Interviewer: We start with a 67-residue minibinder against an HTH luxR-type domain-containing protein from Rubellimicrobium.

The target: MSFNPILKRVLIYNPNPLLAESLCNGLELCGPFTTKACSRGLMETLVEFRPNIVVLDPGHLPVAPELWRAEVERQLPGCEALAYVDMDDRGAALRCLAAGFVGAVSQGRGIEALVEAVTAANLGGIYVDQSFAPGAPVLRAATEIAEGEGPGHLSDRERYVLEHVARGFSNKEIAGKLGLSAKTVETYRSRAAGKLGLRRKSDIVQFALRNDWLAERPYAM

The starting binder: MEKDFPYNEAGAEIMLEGILEYQEKNGPITFEGFKKVMKEKTKDNPEAKEFVEYKIERFEKRREKRQ

Computed backbone of the complex, before any changes:
Amino acid sequence: MSFNPILKRVLIYNPNPLLAESLCNGLELCGPFTTKACSRGLMETLVEFRPNIVVLDPGHLPVAPELWRAEVERQLPGCEALAYVDMDDRGAALRCLAAGFVGAVSQGRGIEALVEAVTAANLGGIYVDQSFAPGAPVLRAATEIAEGEGPGHLSDRERYVLEHVARGFSNKEIAGKLGLSAKTVETYRSRAAGKLGLRRKSDIVQFALRNDWLAERPYAM
Amino acid sequence: MEKDFPYNEAGAEIMLEGILEYQEKNGPITFEGFKKVMKEKTKDNPEAKEFVEYKIERFEKRREKRQ
Repeated sequence: MSFNPILKRVLIYNPNPLLAESLCNGLELCGPFTTKACSRGLMETLVEFRPNIVVLDPGHLPVAPELWRAEVERQLPGCEALAYVDMDDRGAALRCLAAGFVGAVSQGRGIEALVEAVTAANLGGIYVDQSFAPGAPVLRAATEIAEGEGPGHLSDRERYVLEHVARGFSNKEIAGKLGLSAKTVETYRSRAAGKLGLRRKSDIVQFALRNDWLAERPYAM
Repeated sequence: MEKDFPYNEAGAEIMLEGILEYQEKNGPITFEGFKKVMKEKTKDNPEAKEFVEYKIERFEKRREKRQ
């Protein structure tokens, strides 16, 4: 496989081969892209295919997006990354942008949004899907209701996260239970701990014990 | 391996909001537009400014290699 600087080379990574192939086909129908679908062996395929852009959901990576982005930069300088994530996972989009991805596209949008993002990235720009606007109904509504009740009051999600941290669950485990990224869970954790003046996990555990949060009774999710 | 700059939620929020606000009026943001928007939006937040400036440096390095 040879590099051709006038071609726009796009790697689509997704463990679901049908989705990866469909997105590749869609891109090639909509623009002058040379694409490759990848469902296994991401780093090997990146080195072999040498794309300008890789498109993936960070939830499929074996490491944090920051670490992955750094490794790709080392092995394949000049390769940019686009996050292709669930529209409800604004935290994953934030994390990816902070990690150096050049955009975020919701999986719920048509292929035209992905084409726009890839096109912008190939021109040295950045694209973010409007689905990730601040205050997305799911996240904003829950946070606003809880925070309007004054200092030290936790939103339902903040309380859930803090209770589970106190019970020993990892951010990844909590993220799985809530359908969120681990980074979004860390955000809730940090925010909740800050509202309560807690600095360490041991402080969180002690707080939960003192306030009877760890009792063996049902709790809302 | 180069060290990564620690995640800063405030900086990431400013990046996301700035990009979206620009795009609403102008379409996809150019890298030059991104730098201008970030300079303005981080002027009163030194920690976010440092974080975003680091990310801009990384973007610039990748763009130089592509050119």

How does it sit?

Designer: Every structure and binding outcome here is computed, not measured. The binder's first helix lays M15, L16, I19 and L20 across a hydrophobic patch including target L94, L97, I126 and V128. In the following loop, I29 pairs its backbone with target I126. The third helix covers target A98 and offers arginines to the target's acidic E73 and E80.

Interviewer: Is K55R a neutral change as far as binding goes?

Designer: No, it's predicted to be beneficial. In the third helix, K55 rests on target A98 and hydrogen-bonds to its backbone. Arginine keeps that, also bonds to the backbone of target A99, and touches G100. Its broad, donor-rich tip probably suits these backbone carbonyls. This variant becomes the running best.

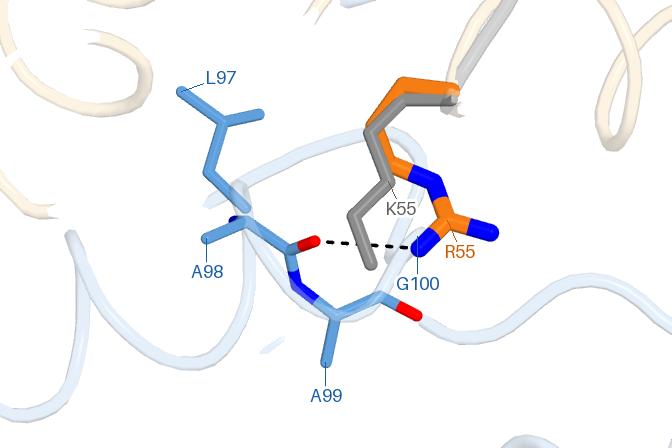
K55R beside target L97 to G100, with the old side chain gray, the new one orange and target residues blue. In every panel, a dashed line is a polar contact in that particular model; some don't hold up in repeat predictions, and the text doesn't count them.

Interviewer: Would Y7F/L20F/R62H likely compromise the binder's hold?

Designer: Yes, the predicted loss is large. Binder Y7 lies against target R95 and A98, L20 against target V128, and R62 forms salt bridges with target E73 and E80. The variant can't be placed reliably, so there are no new contacts to show which mutation does the harm.

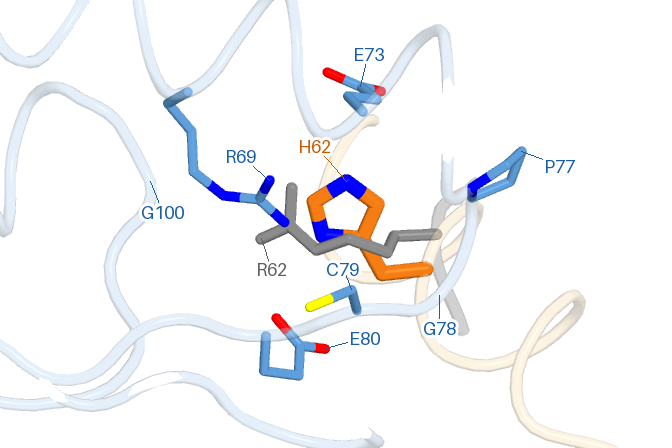
R62H near target R69, E73 and E80.

Interviewer: How would you categorise I19L/I29L/R55Y: affinity-enhancing, reducing or neutral?

Designer: Strongly affinity-reducing, by prediction, and again the binding position is uncertain. Both isoleucines sit on target I126, where leucine's different branching may fit poorly, and tyrosine can't reproduce arginine's bonding pattern at 55. Any of these could contribute.

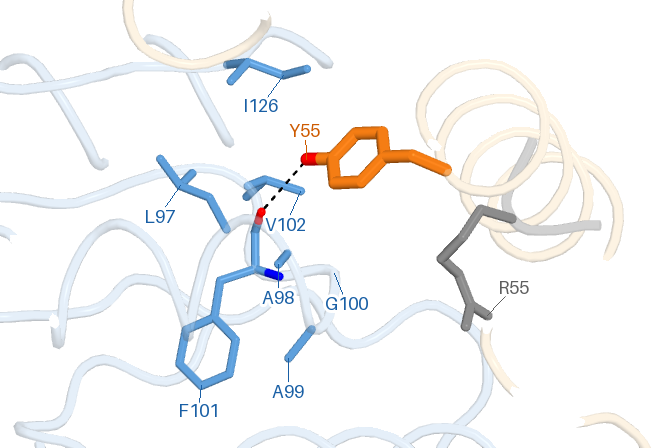
R55Y near target L97 to V102 and I126.

Interviewer: How does E13S/R62L stack up against the running best?

Designer: Far behind it in predicted binding. First-helix E13 loses its salt bridge to target R90, and position 62 loses those to target E73 and E80. Serine and leucine only graze the surface, so the likely problem is removing charge pairs with nothing in their place.

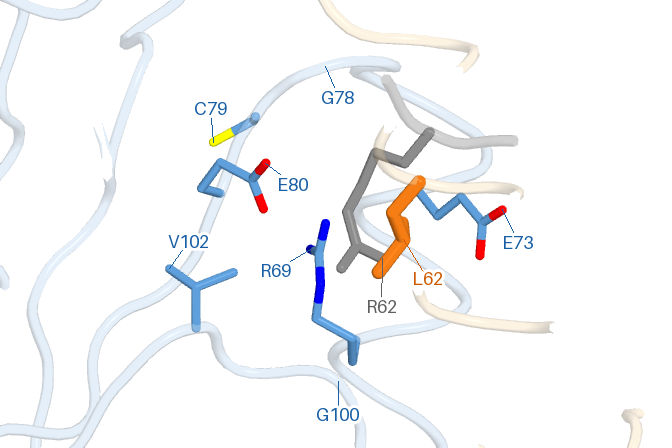
R62L beside target R69, E73 and E80.

Interviewer: Is Q23M neutral for binding?

Designer: No, it's predicted to be very detrimental. Q23, in the first helix, hydrogen-bonds to the backbone of target V128. Methionine contacts target Y127 and V128 but lacks the amide for that bond, and binder R55 also slips off target A99. Nonpolar contact seems a poor substitute here.

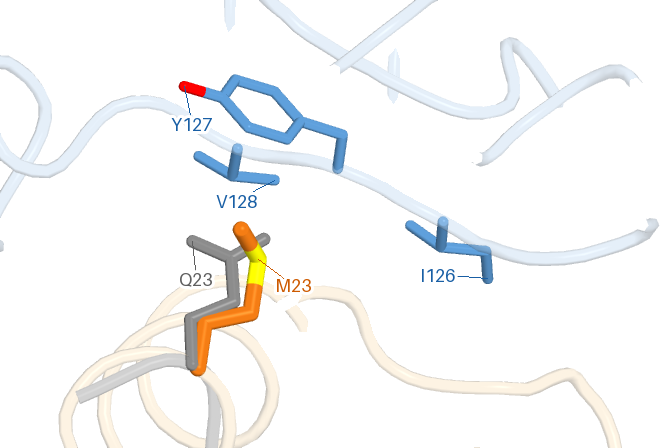
Q23M beside target I126, Y127 and V128.

Interviewer: Would E13D/R66Q loosen the hold?

Designer: Yes, the modelled hold is much weaker. D13 retains the salt bridge to target R90, and Q66, late in the third helix, stays on target G78 and adds a bond to its backbone. Binder R62 loses its packing against target R69, but the contacts don't explain so large a drop.

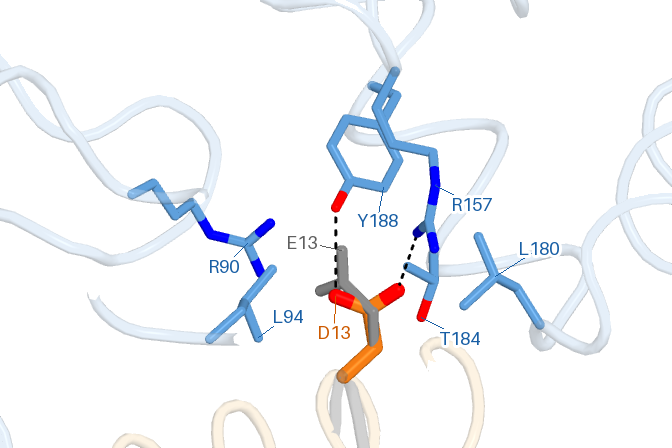
E13D near target R90 and L94.

Interviewer: Which affinity category fits L20I/D44E?

Designer: Affinity-enhancing, as computed, so both mutations carry forward. I20 touches target V128, Q130 and A133 just as leucine does, while second-helix position 44 has no lasting contact either way. Elsewhere, binder R66 gains contact with target E80 and a bond to the backbone of A121, though some other packing is lost. Neither mutation can take the credit alone.

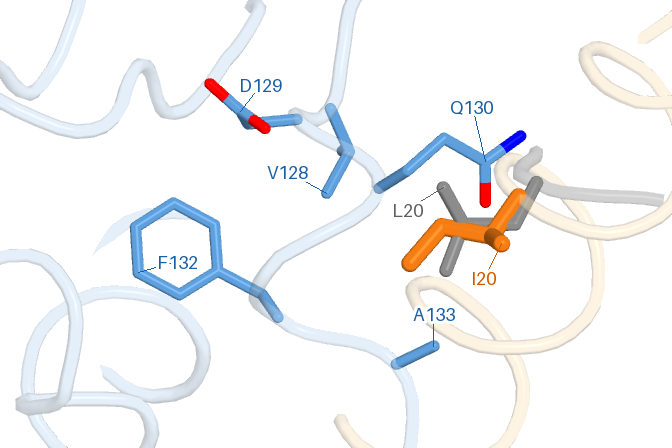
L20I beside target V128, Q130 and A133.

Interviewer: Where does Q23K/R66F stand against the running best?

Designer: Behind it on predicted binding. K23 preserves the bond to target V128, but F66 gives up arginine's bonds to the backbone of target A121 and N122, settling against target I6. The binder shifts, and its I29 no longer pairs with target I126. Those lost hydrogen bonds plausibly outweigh the new contacts around target A98.

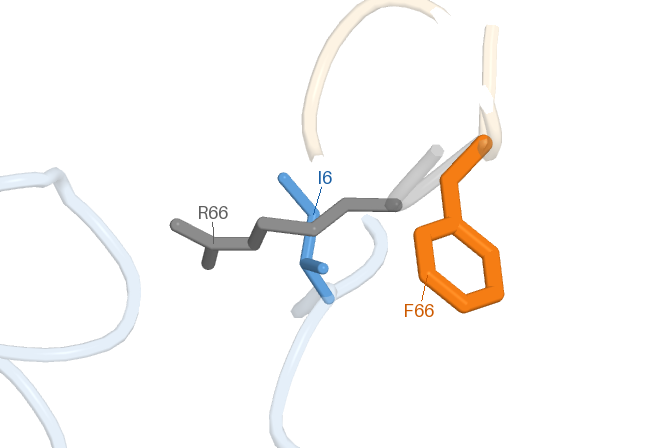
R66F beside target I6.

Interviewer: Is F51I a neutral change?

Designer: No, it's computed to be detrimental. Either side chain at this third-helix position touches target A98, but with the smaller one the binder moves. Binder F5 reaches target E66, while R55 loses its bond to target A99 and F59 leaves target G100 and F101. In this background, the exchange appears unfavorable.

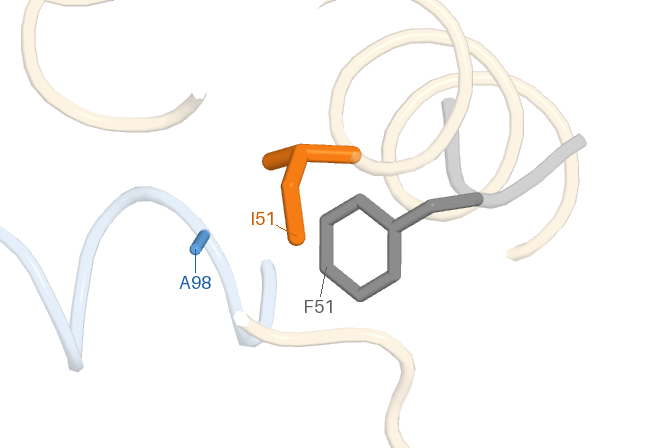
F51I beside target A98.

Interviewer: Would A10I/R62N compromise the hold?

Designer: Unlikely; it's predicted to tighten, and both mutations are kept. In the first helix, I10 reaches target R157 and L178, where alanine has no stable contact. N62 trades arginine's salt bridges for hydrogen bonds to target E80 and the backbone of G78 and C79. It also removes a positive charge close to target R69. Relieved repulsion and added packing could both help.

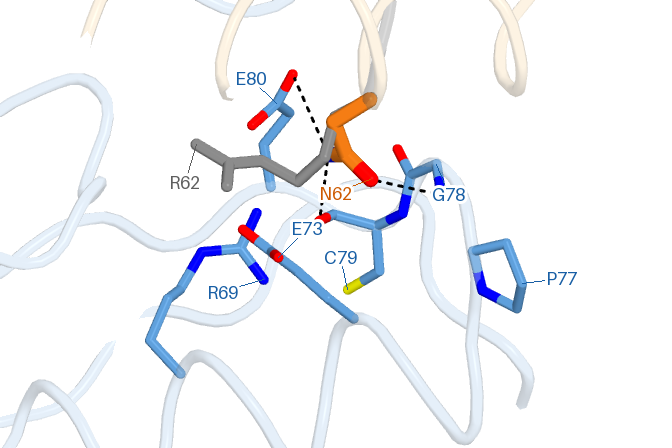
R62N among target R69, E73, G78, C79 and E80.

Interviewer: How would you categorise M15L?

Designer: Sharply affinity-reducing, in the prediction. Both residues contact target L97, but binder I29 loses its backbone pairing with target I126, and second-helix F34 leaves that residue too. Branched leucine may disturb the packing that flexible methionine allows. A new salt bridge from binder E9 to target R157 apparently can't compensate.

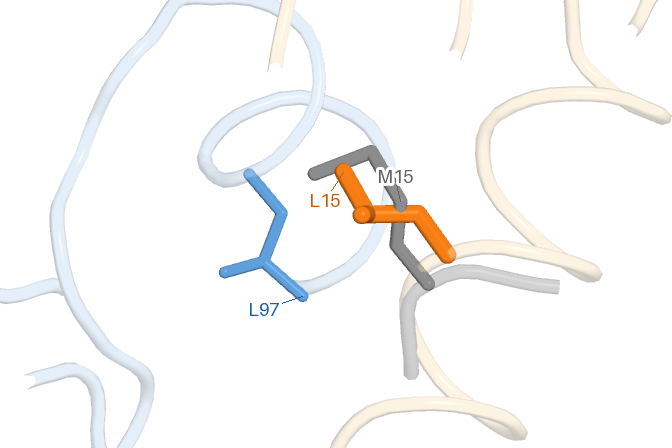
M15L beside target L97.

Interviewer: How does E2K/T30R/F51I compare with the running best?

Designer: Ahead of it in predicted binding, so it takes over. Loop residue T30 only brushes target G125, whereas R30 hydrogen-bonds to the backbone of target L123. Position 2 makes no lasting contact, and I51 stays on target A98. The binder shifts, bringing F5 onto target E66, R95 and A98 while L16 leaves target L97 and F132. Since F51I alone loses in the earlier background, its effect may depend on context, or the other mutations may outweigh it.

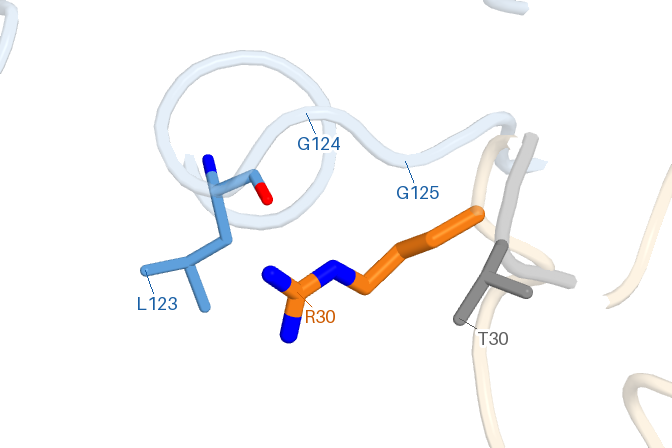
T30R beside target L123, G124 and G125.

Interviewer: Is F5L/E9Y neutral as far as binding goes?

Designer: No, it's expected to be highly detrimental. F5, in the opening loop, spans target E66, R95, A98 and A99, while E9 just skims target L94. Losing the ring at 5 or adding bulk at 9 could hurt, but no dependable placement emerges to settle it.

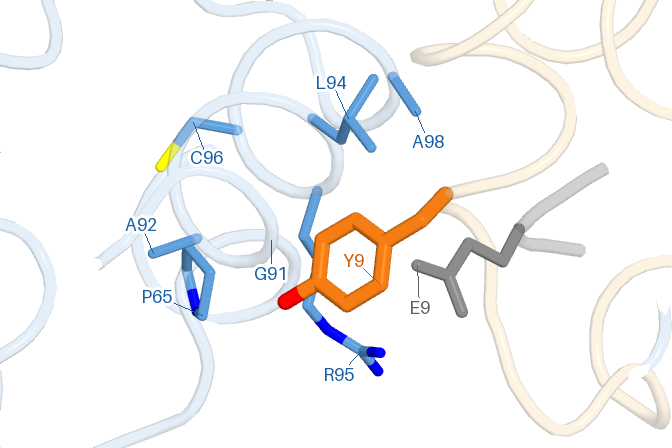
E9Y, laid onto the earlier design's pose, near target G91, L94 and R95.

Interviewer: Would R30T/R55L/N62Y weaken the grip?

Designer: Yes, severely, according to the prediction. T30 drops the bond to target L123, L55 drops those to the backbone of target L97 and F101, and Y62 hardly meets target E80, which asparagine hydrogen-bonds. The binder also moves. Stripping these polar anchors together is the likely cause.

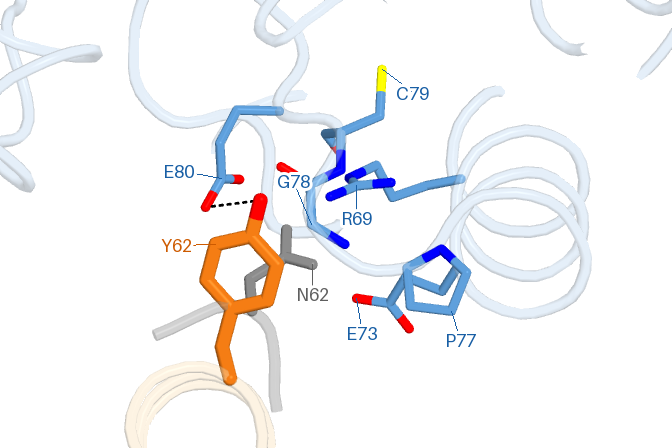
N62Y near target R69, E73 and E80.

Interviewer: What category does I10F/I20V fall into?

Designer: About affinity-neutral, as modelled. I10 now only grazes target T184, whereas F10 lies against T184 and Y188. V20 keeps target V128 and A133 and adds P134. The extra contact brings no clear gain, so the running best stands.

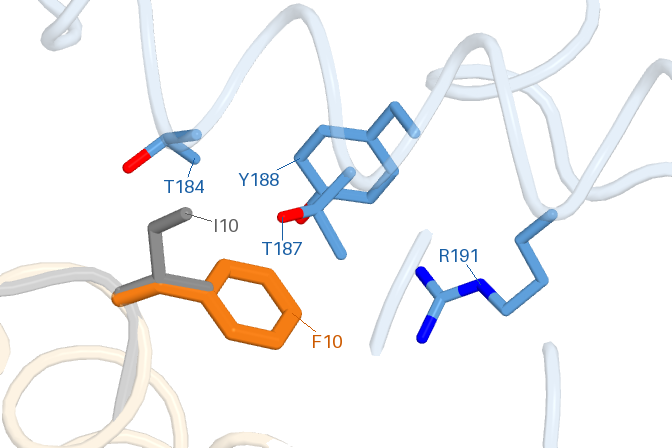
I10F beside target T184 and Y188.

Interviewer: How does R30T/R66F stack up?

Designer: Behind the running best on computed binding. The arginines bond to the target backbone, R30 at L123 and R66 at A121 and N122. Threonine makes no lasting contact, and phenylalanine simply leans on target G78. This stretch seems to favor long hydrogen-bond donors, though the two effects can't be separated.

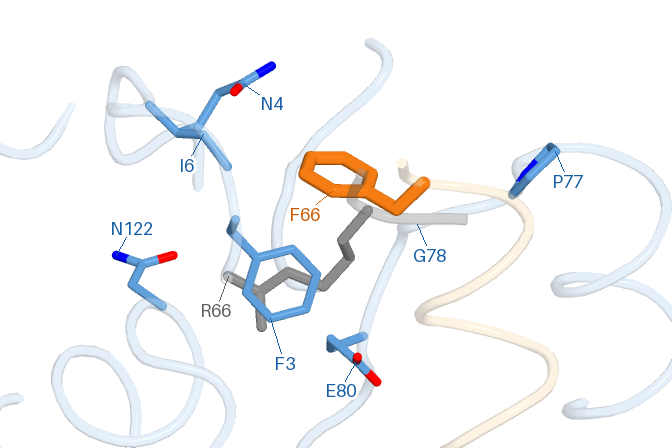
R66F near target G78, E80 and N122.

Interviewer: Is E47Q a neutral change?

Designer: Yes, it's predicted to be roughly neutral, and it isn't kept. Neither residue at this third-helix position engages the target consistently, which probably explains why removing the charge matters little.

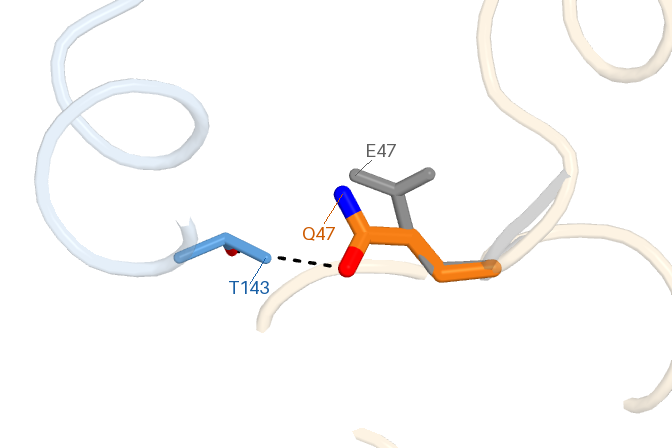
E47Q with target T143.

Interviewer: Would I29A/F34P/R58S compromise the hold?

Designer: Yes, a large loss is predicted. A29 loses the backbone pairing with target I126, P34 loses phenylalanine's contact with it, and S58 loses the salt bridge to target E73. Proline may also distort the second helix. Binder F31 picks up target G124 and I126, seemingly too little to make up for it.

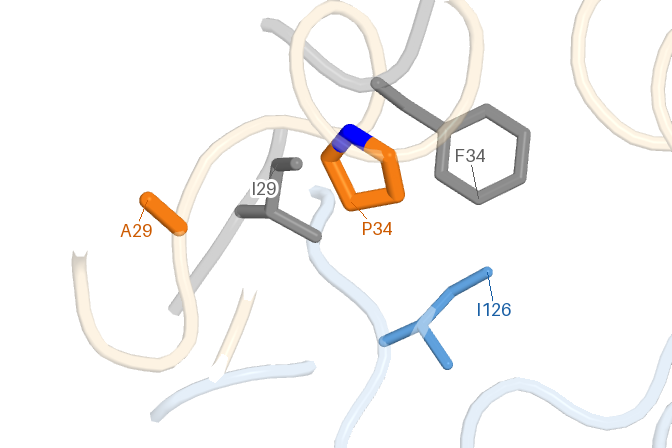
I29A/F34P with target I126.

Interviewer: Which design comes out best overall?

Designer: The one carrying E2K/A10I/L20I/T30R/D44E/F51I/K55R/R62N. It's predicted to bind far better than the start, with a confidently modelled interface.

Its sequence: MKKDFPYNEIGAEIMLEGIIEYQEKNGPIRFEGFKKVMKEKTKENPEAKEIVEYRIERFEKNREKRQ

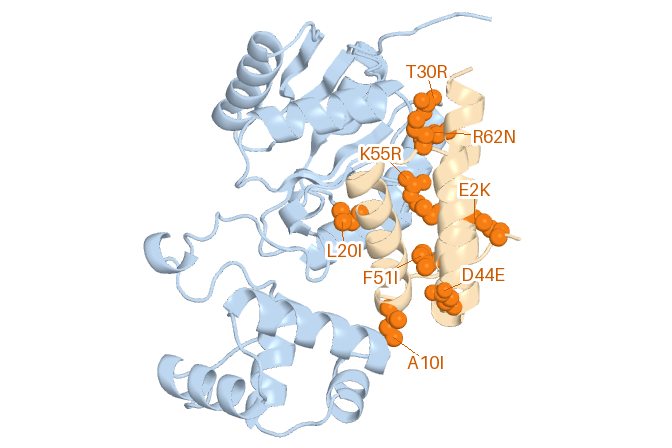
The whole final complex, with the target pale blue, the binder pale orange and side chains that differ from the start as orange spheres.

Interviewer: So what does this target want from a binder?

Designer: The predictions favor a hydrophobic center ringed by hydrogen bonds, many to the target's backbone. Binder F5, Y7, M15 and I51 gather around target A98. Aliphatic L16 and I20 cover target L94, V128 and A133, while I19, F34 and F59 surround target I126, whose backbone pairs with binder I29.

Around that, they favor glutamine at 23 and arginines at 30, 55 and 66 for bonding to the target backbone. Binder E13 and R58 complement the charges of target R90 and E73. At 62, between target R69 and E80, small, neutral, polar asparagine appears to suit, whereas variants carrying histidine, leucine or tyrosine all fall far behind.

Single mutations give the clearest evidence: arginine over lysine at 55, glutamine over methionine at 23, and methionine over leucine at 15. The other preferences are inferred from contacts and combined mutations. The predictions argue against swapping polar anchors for hydrophobic side chains, disturbing the loop pairing at target I126, or assuming that a conservative substitution is safe.